# Notebook: a nanobody against a glyoxalase-like domain protein

## Starting design and how it sits

The target was a glyoxalase-like domain-containing protein from Pseudomonadota. The binder was a nanobody, numbered sequentially along the chain shown, not by an antibody scheme. All structures and outcomes here were computed by a model, not measured at the bench.

Target sequence: MSHLPTPGAVIYAKDLSKLSCFYEQVLLPAATHANDDYTILELPHFHLVIHAIPAQIARTFEISVPPQLRSDTAIKLMLPVASISKARGVAASLGGKVDAENYEWEFQHCRICDGYDPEGNVIQLREHLSR

Starting design: QVQLAESGGGLVQAGGSLRLSCAASGRTGSPSEMGWFRQAPGKERDFVAGIFLPLGISYYADSVKGRFTITRDNYKNTLYLQMDSLKPEDTAVYYCKGTIYDYGEISKDEVWGQGTLVTVSS

The predicted pose of the binder on its target:
């Protein structure tokens, strides 16, 4: 049980520093590990890796503000937060978005809301409901 | 431990073509990045071409763009460099490079081949 590797995902970033900062401030991970090539965010039972794409590729394109959503990607990450409400303010200040409160829903003891990061990756945030 | 072995170097006339191969061996998985570098006598090792495998995107140094093509056979774990319209200034030892990221150890390993000499005569 405890010797199975922790599951995770890798997000490839044009701007490693900016995208890492977004996820660090929104998700408030238990620990963060970084080098020049990537950042690892330790979440409950999950590792999120932000990995810089080569500069030769990164300089060939620009990301708009607000970003164009990568809605044609077949994968959407579902990420835990302590508070969707607080995450919404932080996300907005860092170039991303968590959708407005009227787009929240509840399922299996969680409050849930979609959003996106500053590079347009679509994400879902989940807040466990205390009872 | 990954090992890289280049082949396909040799002597060729200006305007000719060569195809370099880089075979990866060892018991580890595939590198996330692979590429070719070259070193002419008395000069630093210069980037030639690369492929970022997670996105499948190839990229080139300006000096070789339009003349060289990097490809990879994922099944054979082999990287290729097709070199067309060769010039005397392309004369160098060509090195294959692979980069393996280890998220568990918070590190990266760069692996180089032994090099293969390409000589372009005028």
């Amino acid at each position: 049980m405890s010797h199975l590797p922790t599951p995770g995902a890798v997000i490839y970033a044009k701007d490693l520093s900016k995208l890492s900062c977004f996820y660090e401030q929104v998700l408030l991970p238990a620990a963060t590990h970084a080098n020049d090539d990537y950042t690892i965010l330790e979440l409950p039972h999950f590792h999120l890796v932000i990995h810089a794409i080569p500069a030769q590729i990164a300089r060939t394109f620009e990301i708009s503000v607000p970003p164009q959503l990568r809605s044609d990607t077949a994968i959407k990450l579902m990420l835990p937060v302590a508070s969707i409400s607080k995450a919404r303010g932080v996300a907005a200040s860092l170039g991303g978005k968590v959708d407005a409160e009227n787009y929240e829903w509840e399922f299996q003891h969680c409050r849930i809301c979609d959003g996106y990061d500053p590079e347009g990756n679509v994400i879902q945030l989940r807040e466990h409901l205390s009872r | 431990q990954v090992q890289l072995a280049e082949s396909g170097g040799g002597l060729v006339q200006a305007g000719g073509s060569l195809r370099l191969s880089c075979a990866a061996s060892g018991r580890t998985g595939s590198p996330s990045e692979m590429g070719w570098f070259r070193q002419a006598p008395g000069k630093e090792r210069d980037f030639v071409a690369g492929i970022f495998l997670p996105l499948g995107i190839s990229y080139y140094a300006d000096s070789v763009k339009g003349r060289f093509t990097i490809t990879r056979d994922n099944y054979k774990n082999t990287l290729y460099l097709q070199m067309d319209s060769l010039k005397p200034e392309d004369t160098a030892v060509y090195y294959c490079k692979g980069t393996i990221y280890d998220y568990g150890e918070i590190s990266k390993d760069e692996v180089w081949g032994q090099g293969t000499l390409v000589t372009v005569s005028s």

The modelled site combined a greasy patch with polar and charged spots. In the binder's CDR2, F52 lay against target Y12, P54 and I57. Binder P54 touched target Y12, L55 met target I53, and I57 met the target's own I57. Y59 covered target P54, Q56 and I57.

In CDR3, Y101 rested on target D37, Y38 and H51. Y103 sat among target V10, Y38, V49 and H51, with a hydrogen bond to H51. I106 touched target H33, and K108 formed a salt bridge with target D37. The backbones of D102 and S107 each hydrogen-bonded to target Y38. This design was the first baseline.

## P54Y and Y103R

Binder P54 touched target Y12, while Y103 packed among target V10, Y38, V49 and H51 and hydrogen-bonded to H51. The paired substitution was predicted to be strongly deleterious, so the baseline stood. The model could not place the variant reliably, leaving no new contacts to read. One possible reason is that R103 brought positive charge to a partly greasy pocket that had held an aromatic ring.

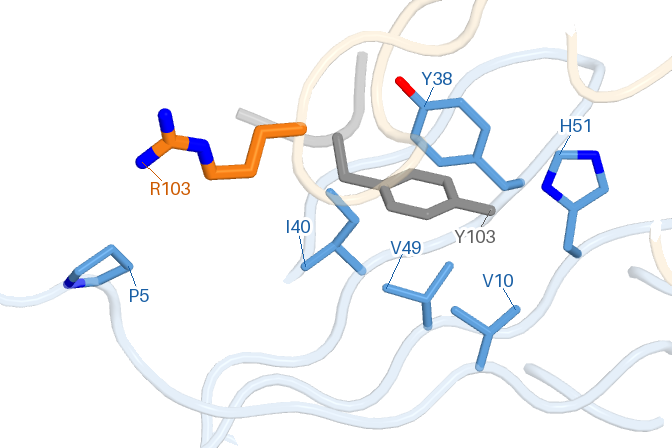
Close-up of Y103R laid onto the earlier design's pose, with the old side chain gray, the new one orange and target residues P5, V10, Y38, I40, V49 and H51 blue. Each close-up shows one of several predicted models, with close polar atoms joined by dashes; a bond that most other predictions lack is treated as absent in the text.

## F52Y and Y103E

F52 packed on target Y12, P54 and I57; Y103 was the same CDR3 anchor as before. This design was expected to be a much weaker binder, and the baseline was kept. Its pose was too uncertain to interpret. F52Y was a modest change, adding one hydroxyl, whereas Y103E replaced a ring with a negative charge, which may suit target V10 and V49 poorly. The pairing leaves their shares unresolved.

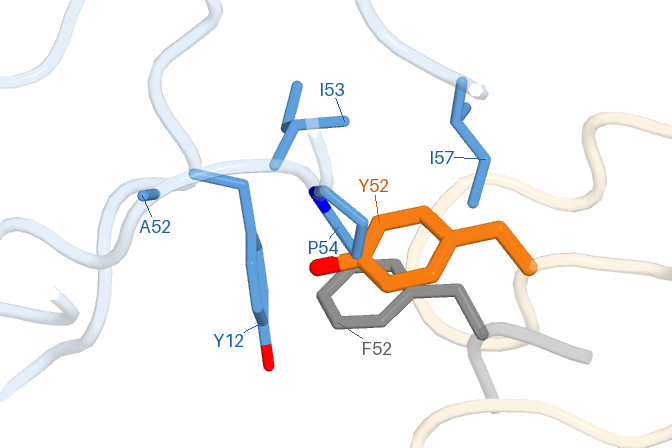
Close-up of F52Y with target residues Y12, A52, I53, P54 and I57.

## F52P and S107K

Here F52 again covered target Y12, P54 and I57, and S107 offered a backbone hydrogen bond to target Y38. Predicted affinity decreased sharply, and neither substitution was carried forward. No dependable pose came back. Proline is smaller than phenylalanine and has no aromatic ring, so P52 probably covered less of the greasy patch.

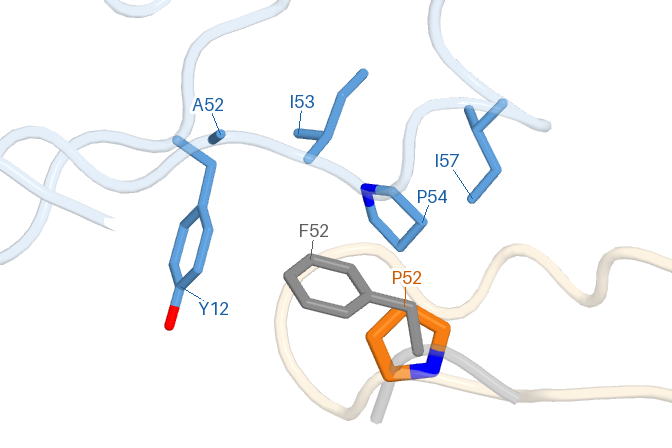
Close-up of F52P with target residues Y12, A52, I53, P54 and I57.

## L55F and Y59K

L55 met target I53, and Y59 lay over target P54, Q56 and I57. The two substitutions together were predicted to be highly deleterious; the baseline did not change. The model gave no trustworthy placement. K59 exchanged an aromatic ring for a flexible charged chain, a likely poor match for target P54 and I57, though L55F may have contributed too.

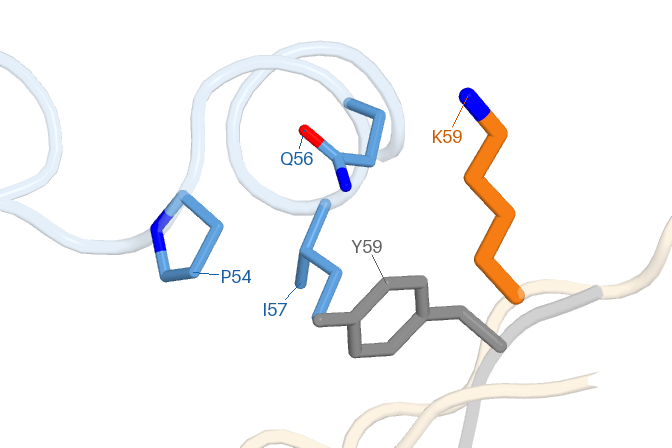
Close-up of Y59K with target residues P54, Q56 and I57.

## P54E, I57F, Y59M and Y101D

Three CDR2 contacts changed at once: P54 on target Y12, I57 on target I57, and Y59 on target P54, Q56 and I57. In CDR3, Y101 had packed on target D37, Y38 and H51. This design was expected to be a far weaker binder, and the baseline remained in place. Its binding mode could not be assigned. Y101D placed a negative charge where the old residue had touched negatively charged D37, so repulsion is plausible, but four changes cannot be separated.

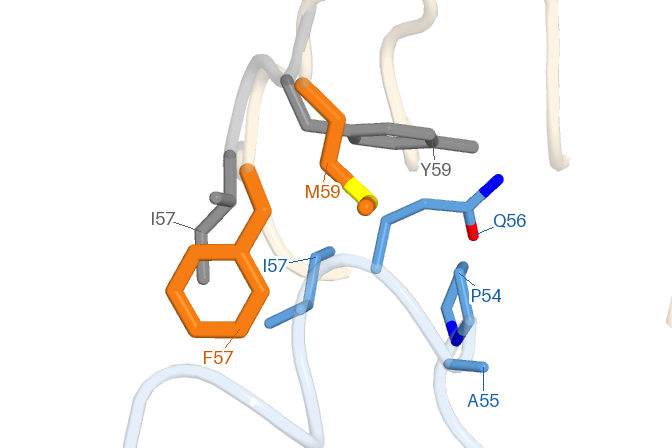
Close-up of Y59M and I57F laid onto the earlier design's pose, with target residues P54, A55, Q56 and I57.

## F52I, P54S, I57T and S107A

F52, P54 and I57 supplied contacts to target Y12, P54 and I57, while the backbone of S107 hydrogen-bonded to target Y38. Predicted affinity fell by a large margin, so all four substitutions were dropped. There was no reliable pose to compare. Every new side chain was smaller than the one it replaced, which suggests a loss of buried surface across the site.

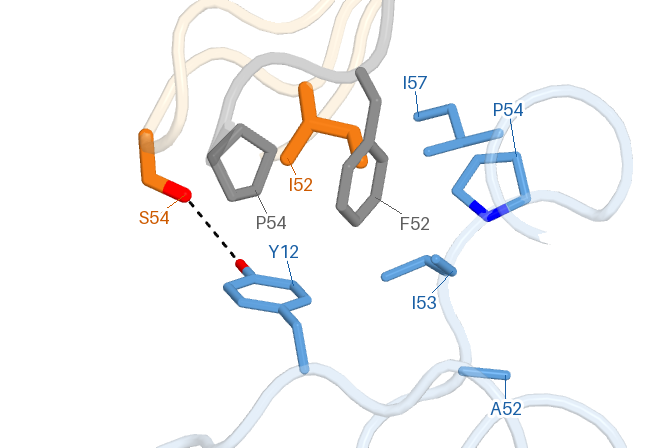
Close-up of F52I and P54S with target residues Y12, A52, I53, P54 and I57.

## L55Y and Y59T

L55 touched target I53, and Y59 spanned target P54, Q56 and I57. The pair was predicted to be strongly deleterious, and the baseline carried on unchanged. The model did not settle on a convincing arrangement. T59 is much smaller than tyrosine and lacks its ring, so it may have left that target surface uncovered; the effect of L55Y remains unknown.

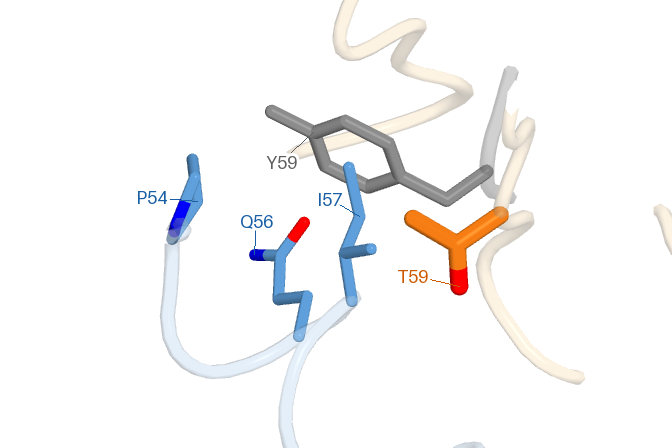
Close-up of Y59T with target residues P54, Q56 and I57.

## D102S and Y103D

D102 made a backbone hydrogen bond to target Y38, next to Y103 with its packing on target V10, Y38, V49 and H51 and its hydrogen bond to H51. A much weaker binder was expected, and the baseline was retained. No firm contacts could be listed. The short, negatively charged D103 probably could not replace the tyrosine's broad aromatic surface.

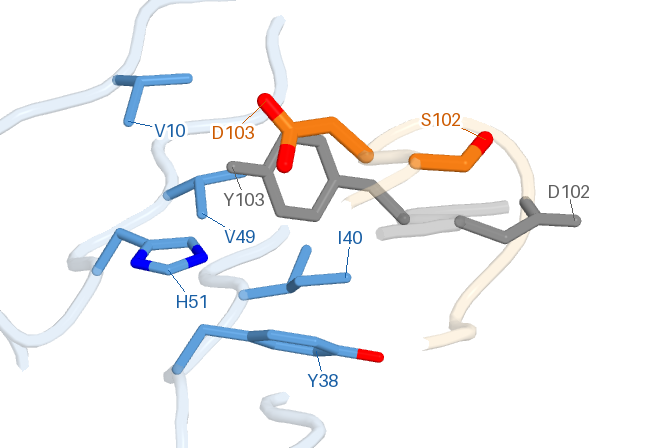
Close-up of Y103D and D102S with target residues V10, Y38, I40, V49 and H51.

## Y59W and Y103W

Both tyrosines became tryptophan: Y59, over target P54, Q56 and I57, and Y103, among target V10, Y38, V49 and H51. Despite the conserved aromaticity, predicted affinity dropped steeply. The baseline stayed, and the variant's pose was unresolved. Tryptophan is bulkier, so one or both sites may lack room for it. Being aromatic, then, was not sufficient.

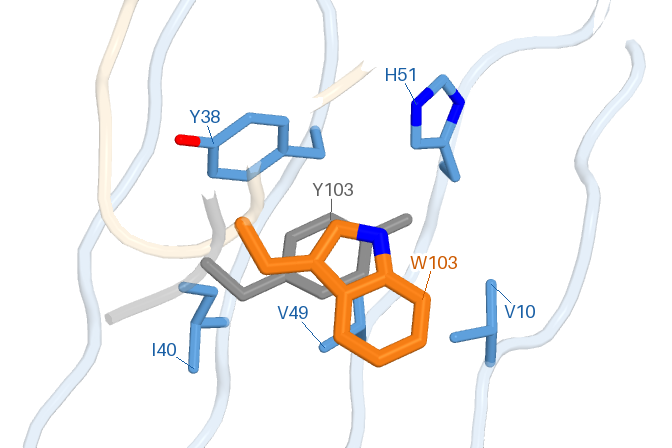
Close-up of Y103W with target residues V10, Y38, I40, V49 and H51.

## I57E and Y101R

Binder I57 packed on target I57, and Y101 on target D37, Y38 and H51. This combination was predicted to be severely deleterious and was not adopted. The model offered no settled pose. E57 put a charge against a greasy isoleucine, a probable mismatch. R101 might have been attracted to target D37, but any such gain did not rescue the pair.

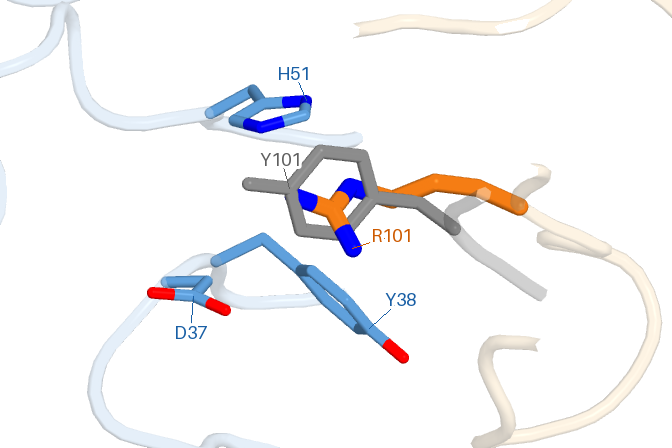
Close-up of Y101R with target residues D37, Y38 and H51.

## F52K, Y59S, Y101F and Y103R

The four original residues, F52, Y59, Y101 and Y103, together accounted for much of the aromatic contact with the target, from Y12 through I57. The design was expected to be a very much weaker binder, so the baseline persisted. Again, the placement was not dependable. Three of the four substitutions removed an aromatic ring, the likeliest common problem; Y101F kept its ring and cannot be judged here.

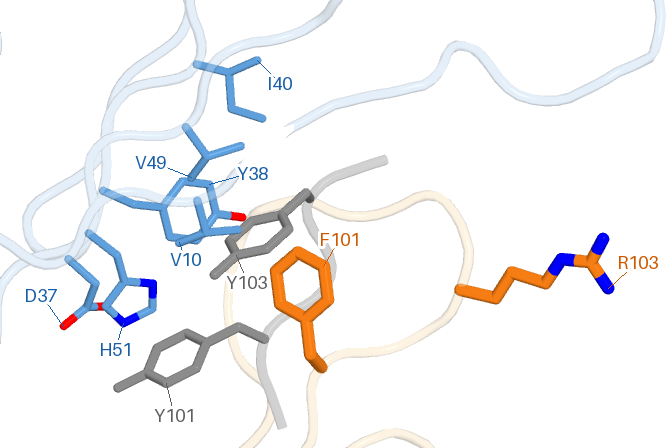
Close-up of Y103R and Y101F laid onto the earlier design's pose, with target residues V10, D37, Y38, I40, V49 and H51.

## E33V, I57L, T99I and K108R

E33 in CDR1 only grazed target H51 and P54, binder I57 met target I57, T99 had no steady target contact, and K108 paired with target D37. This design was expected to be a stronger binder. It became the new baseline, carrying all four substitutions.

L57 still met target I57, and R108 kept the salt bridge to target D37. V33 and I99 made no steady contact. Elsewhere, L55 gained target Y12 and Y101 gained a hydrogen bond to target D37, while F52 lost target I57. Retained charge pairing at 108 fits the result, but the gain belongs to the group.

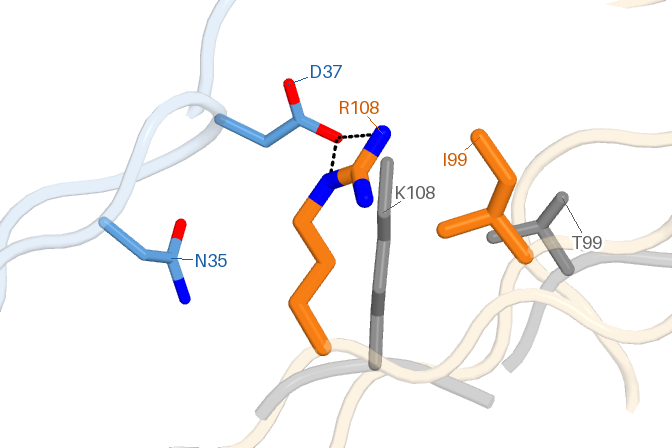
Close-up of K108R and T99I with target residues N35 and D37.

## P54M, Y59V, S107D and R108P

On the new baseline, P54 touched target Y12, Y59 covered target P54, Q56 and I57, S107 gave its backbone hydrogen bond to target Y38, and R108 was paired with target D37. The four substitutions were predicted to be profoundly deleterious and were discarded. No pose could be trusted. P108 cannot form a salt bridge, and D107 added negative charge near that site, so weakened electrostatics may have contributed.

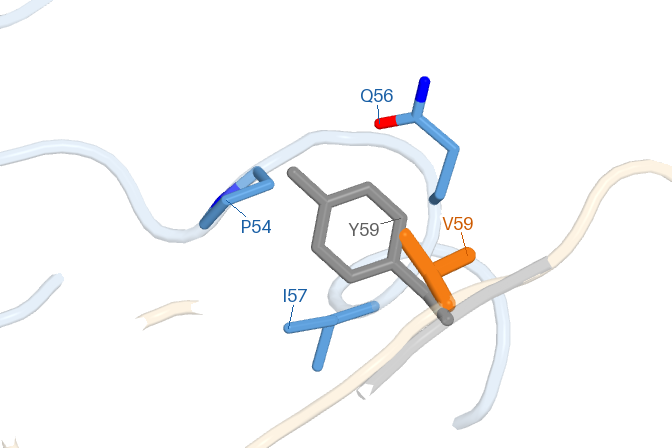
Close-up of Y59V laid onto the earlier design's pose, with target residues P54, Q56 and I57.

## Y59I and Y101D

Y59 lay on target P54, Q56 and I57; Y101 now both packed on and hydrogen-bonded to target D37, while also touching Y38 and H51. Predicted affinity decreased greatly, leaving the baseline as it was. The variant had no well-defined placement. I59 stayed greasy but lost the ring, and D101 probably repelled target D37.

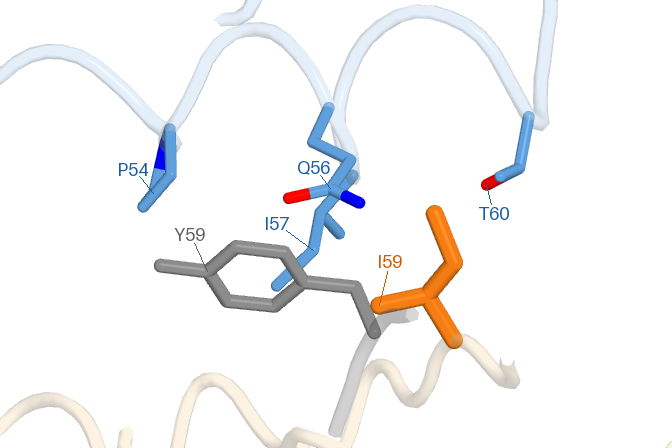
Close-up of Y59I with target residues P54, Q56, I57 and T60.

## S32G and P54A

S32 in CDR1 had no steady target contact, and binder P54 touched target Y12. The pair was predicted to be beneficial, and both substitutions entered the new baseline. A54 still met target Y12, G32 remained without steady contact, and the model gained a backbone hydrogen bond from D102 to target Y38. The contacts do not show clearly why the smaller residues helped, or which mattered more.

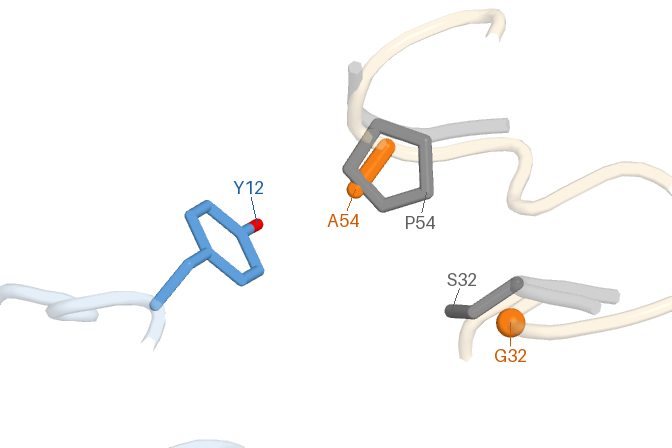
Close-up of P54A and S32G with target residue Y12.

## Y59T and S107V

Y59 covered target P54, Q56 and I57, and S107 hydrogen-bonded to target Y38 through its backbone. This design was expected to be a weaker binder, by a clear but less drastic margin than many others, and the baseline held. This time the contacts were readable. T59 kept target Q56 and I57 but lost P54, while V107 preserved the backbone hydrogen bond. V33 gained target P54, and framework residue F47 gained Q56. Those additions apparently did not offset the smaller side chain at 59.

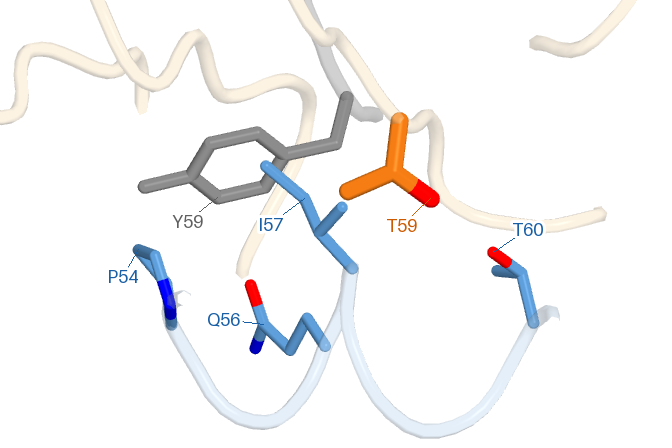
Close-up of Y59T with target residues P54, Q56, I57 and T60.

## A54F and I106Y

A54 touched target Y12, and I106 packed on target H33. Together the substitutions were predicted to be beneficial, and both were carried into the baseline. F54 reached target Y12 and H51. Y106 packed on target H33 and I40, hydrogen-bonded to H33 and E42, and made a backbone hydrogen bond to Y38. F47 also gained target Q56. Larger aromatic surface and added polar contacts likely helped, though the two effects were not isolated.

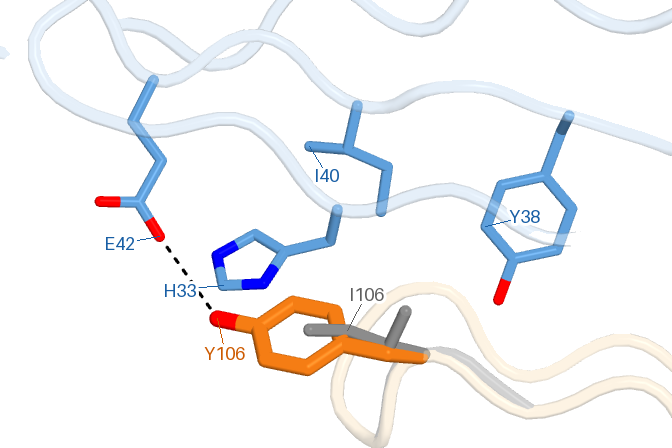
Close-up of I106Y with target residues H33, Y38, I40 and E42.

## Y106M and R108K

Y106 had the contacts just described, and R108 packed on target N35 and D37 with a salt bridge to D37. The pair was predicted to be markedly deleterious, so the baseline was unchanged. M106 still packed on target H33 and I40 but lost its hydrogen bonds; K108 kept the salt bridge but lost N35. The D102 backbone hydrogen bond to target Y38 also disappeared. Lost polar contacts are a reasonable explanation, shared between the two sites.

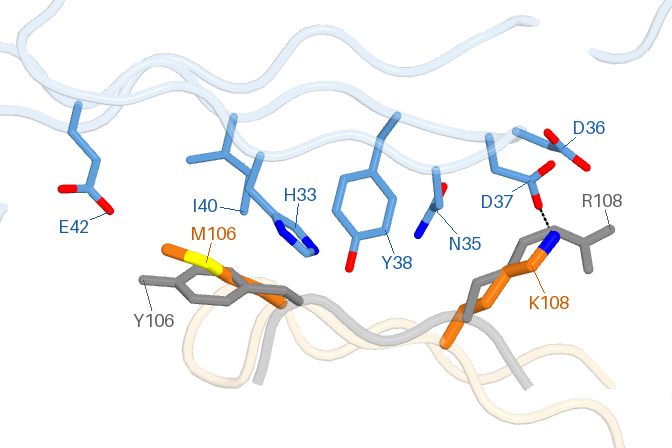
Close-up of Y106M and R108K with target residues H33, N35, D36, D37, Y38, I40 and E42.

## The final design

The last baseline was the best design overall, with S32G, E33V, P54F, I57L, T99I, I106Y and K108R relative to the start. It was predicted to bind far more strongly than the starting design, in a confidently modelled pose.

Final design: QVQLAESGGGLVQAGGSLRLSCAASGRTGSPGVMGWFRQAPGKERDFVAGIFLFLGLSYYADSVKGRFTITRDNYKNTLYLQMDSLKPEDTAVYYCKGIIYDYGEYSRDEVWGQGTLVTVSS

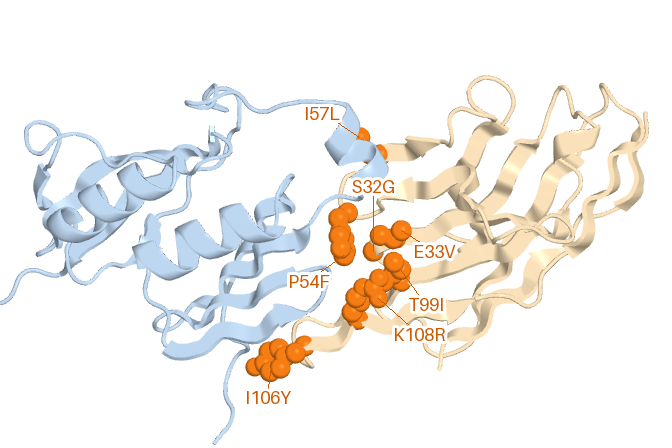
The whole final complex, target pale blue and binder pale orange, with side chains that differ from the start as orange spheres.

## What this target wants from a binder

The predictions favor two linked surfaces: a greasy, mostly aromatic CDR2 and a CDR3 that combines aromatic rings with polar and charged contacts. No substitution was tested alone, so these lessons describe patterns, not isolated effects.

In CDR2, the predictions favor keeping F52 over target Y12 and P54, and Y59 over target P54, Q56 and I57. Every design that altered either residue lost ground, including those with the conservative F52Y and Y59W. Position 57 wants a greasy side chain facing target I57: leucine was in a gaining design, while designs with phenylalanine, threonine or glutamate there fell. Position 54 was more permissive. Alanine and then phenylalanine appeared in gaining designs, but tyrosine, glutamate, serine and methionine appeared in losing ones, always with other changes. L55 is best left alone for now, since both aromatic replacements came in losing pairs.

In CDR3, Y103 suits the pocket around target V10, Y38, V49 and H51. Charged replacements and bulky tryptophan all appeared in losing designs. Y101 is also worth keeping beside target D37; aspartate there risks repulsion. Tyrosine at 106 offers both packing and hydrogen bonds to target H33 and E42. A positive side chain at 108 should face target D37, with arginine favored over lysine, though never in isolation. The backbone contacts of D102 and S107 with target Y38 also merit protection, because every design that changed either residue fared worse.

Above all, avoid shrinking the aromatic anchors, placing charge against the greasy patch, or adding negative charge near target D37.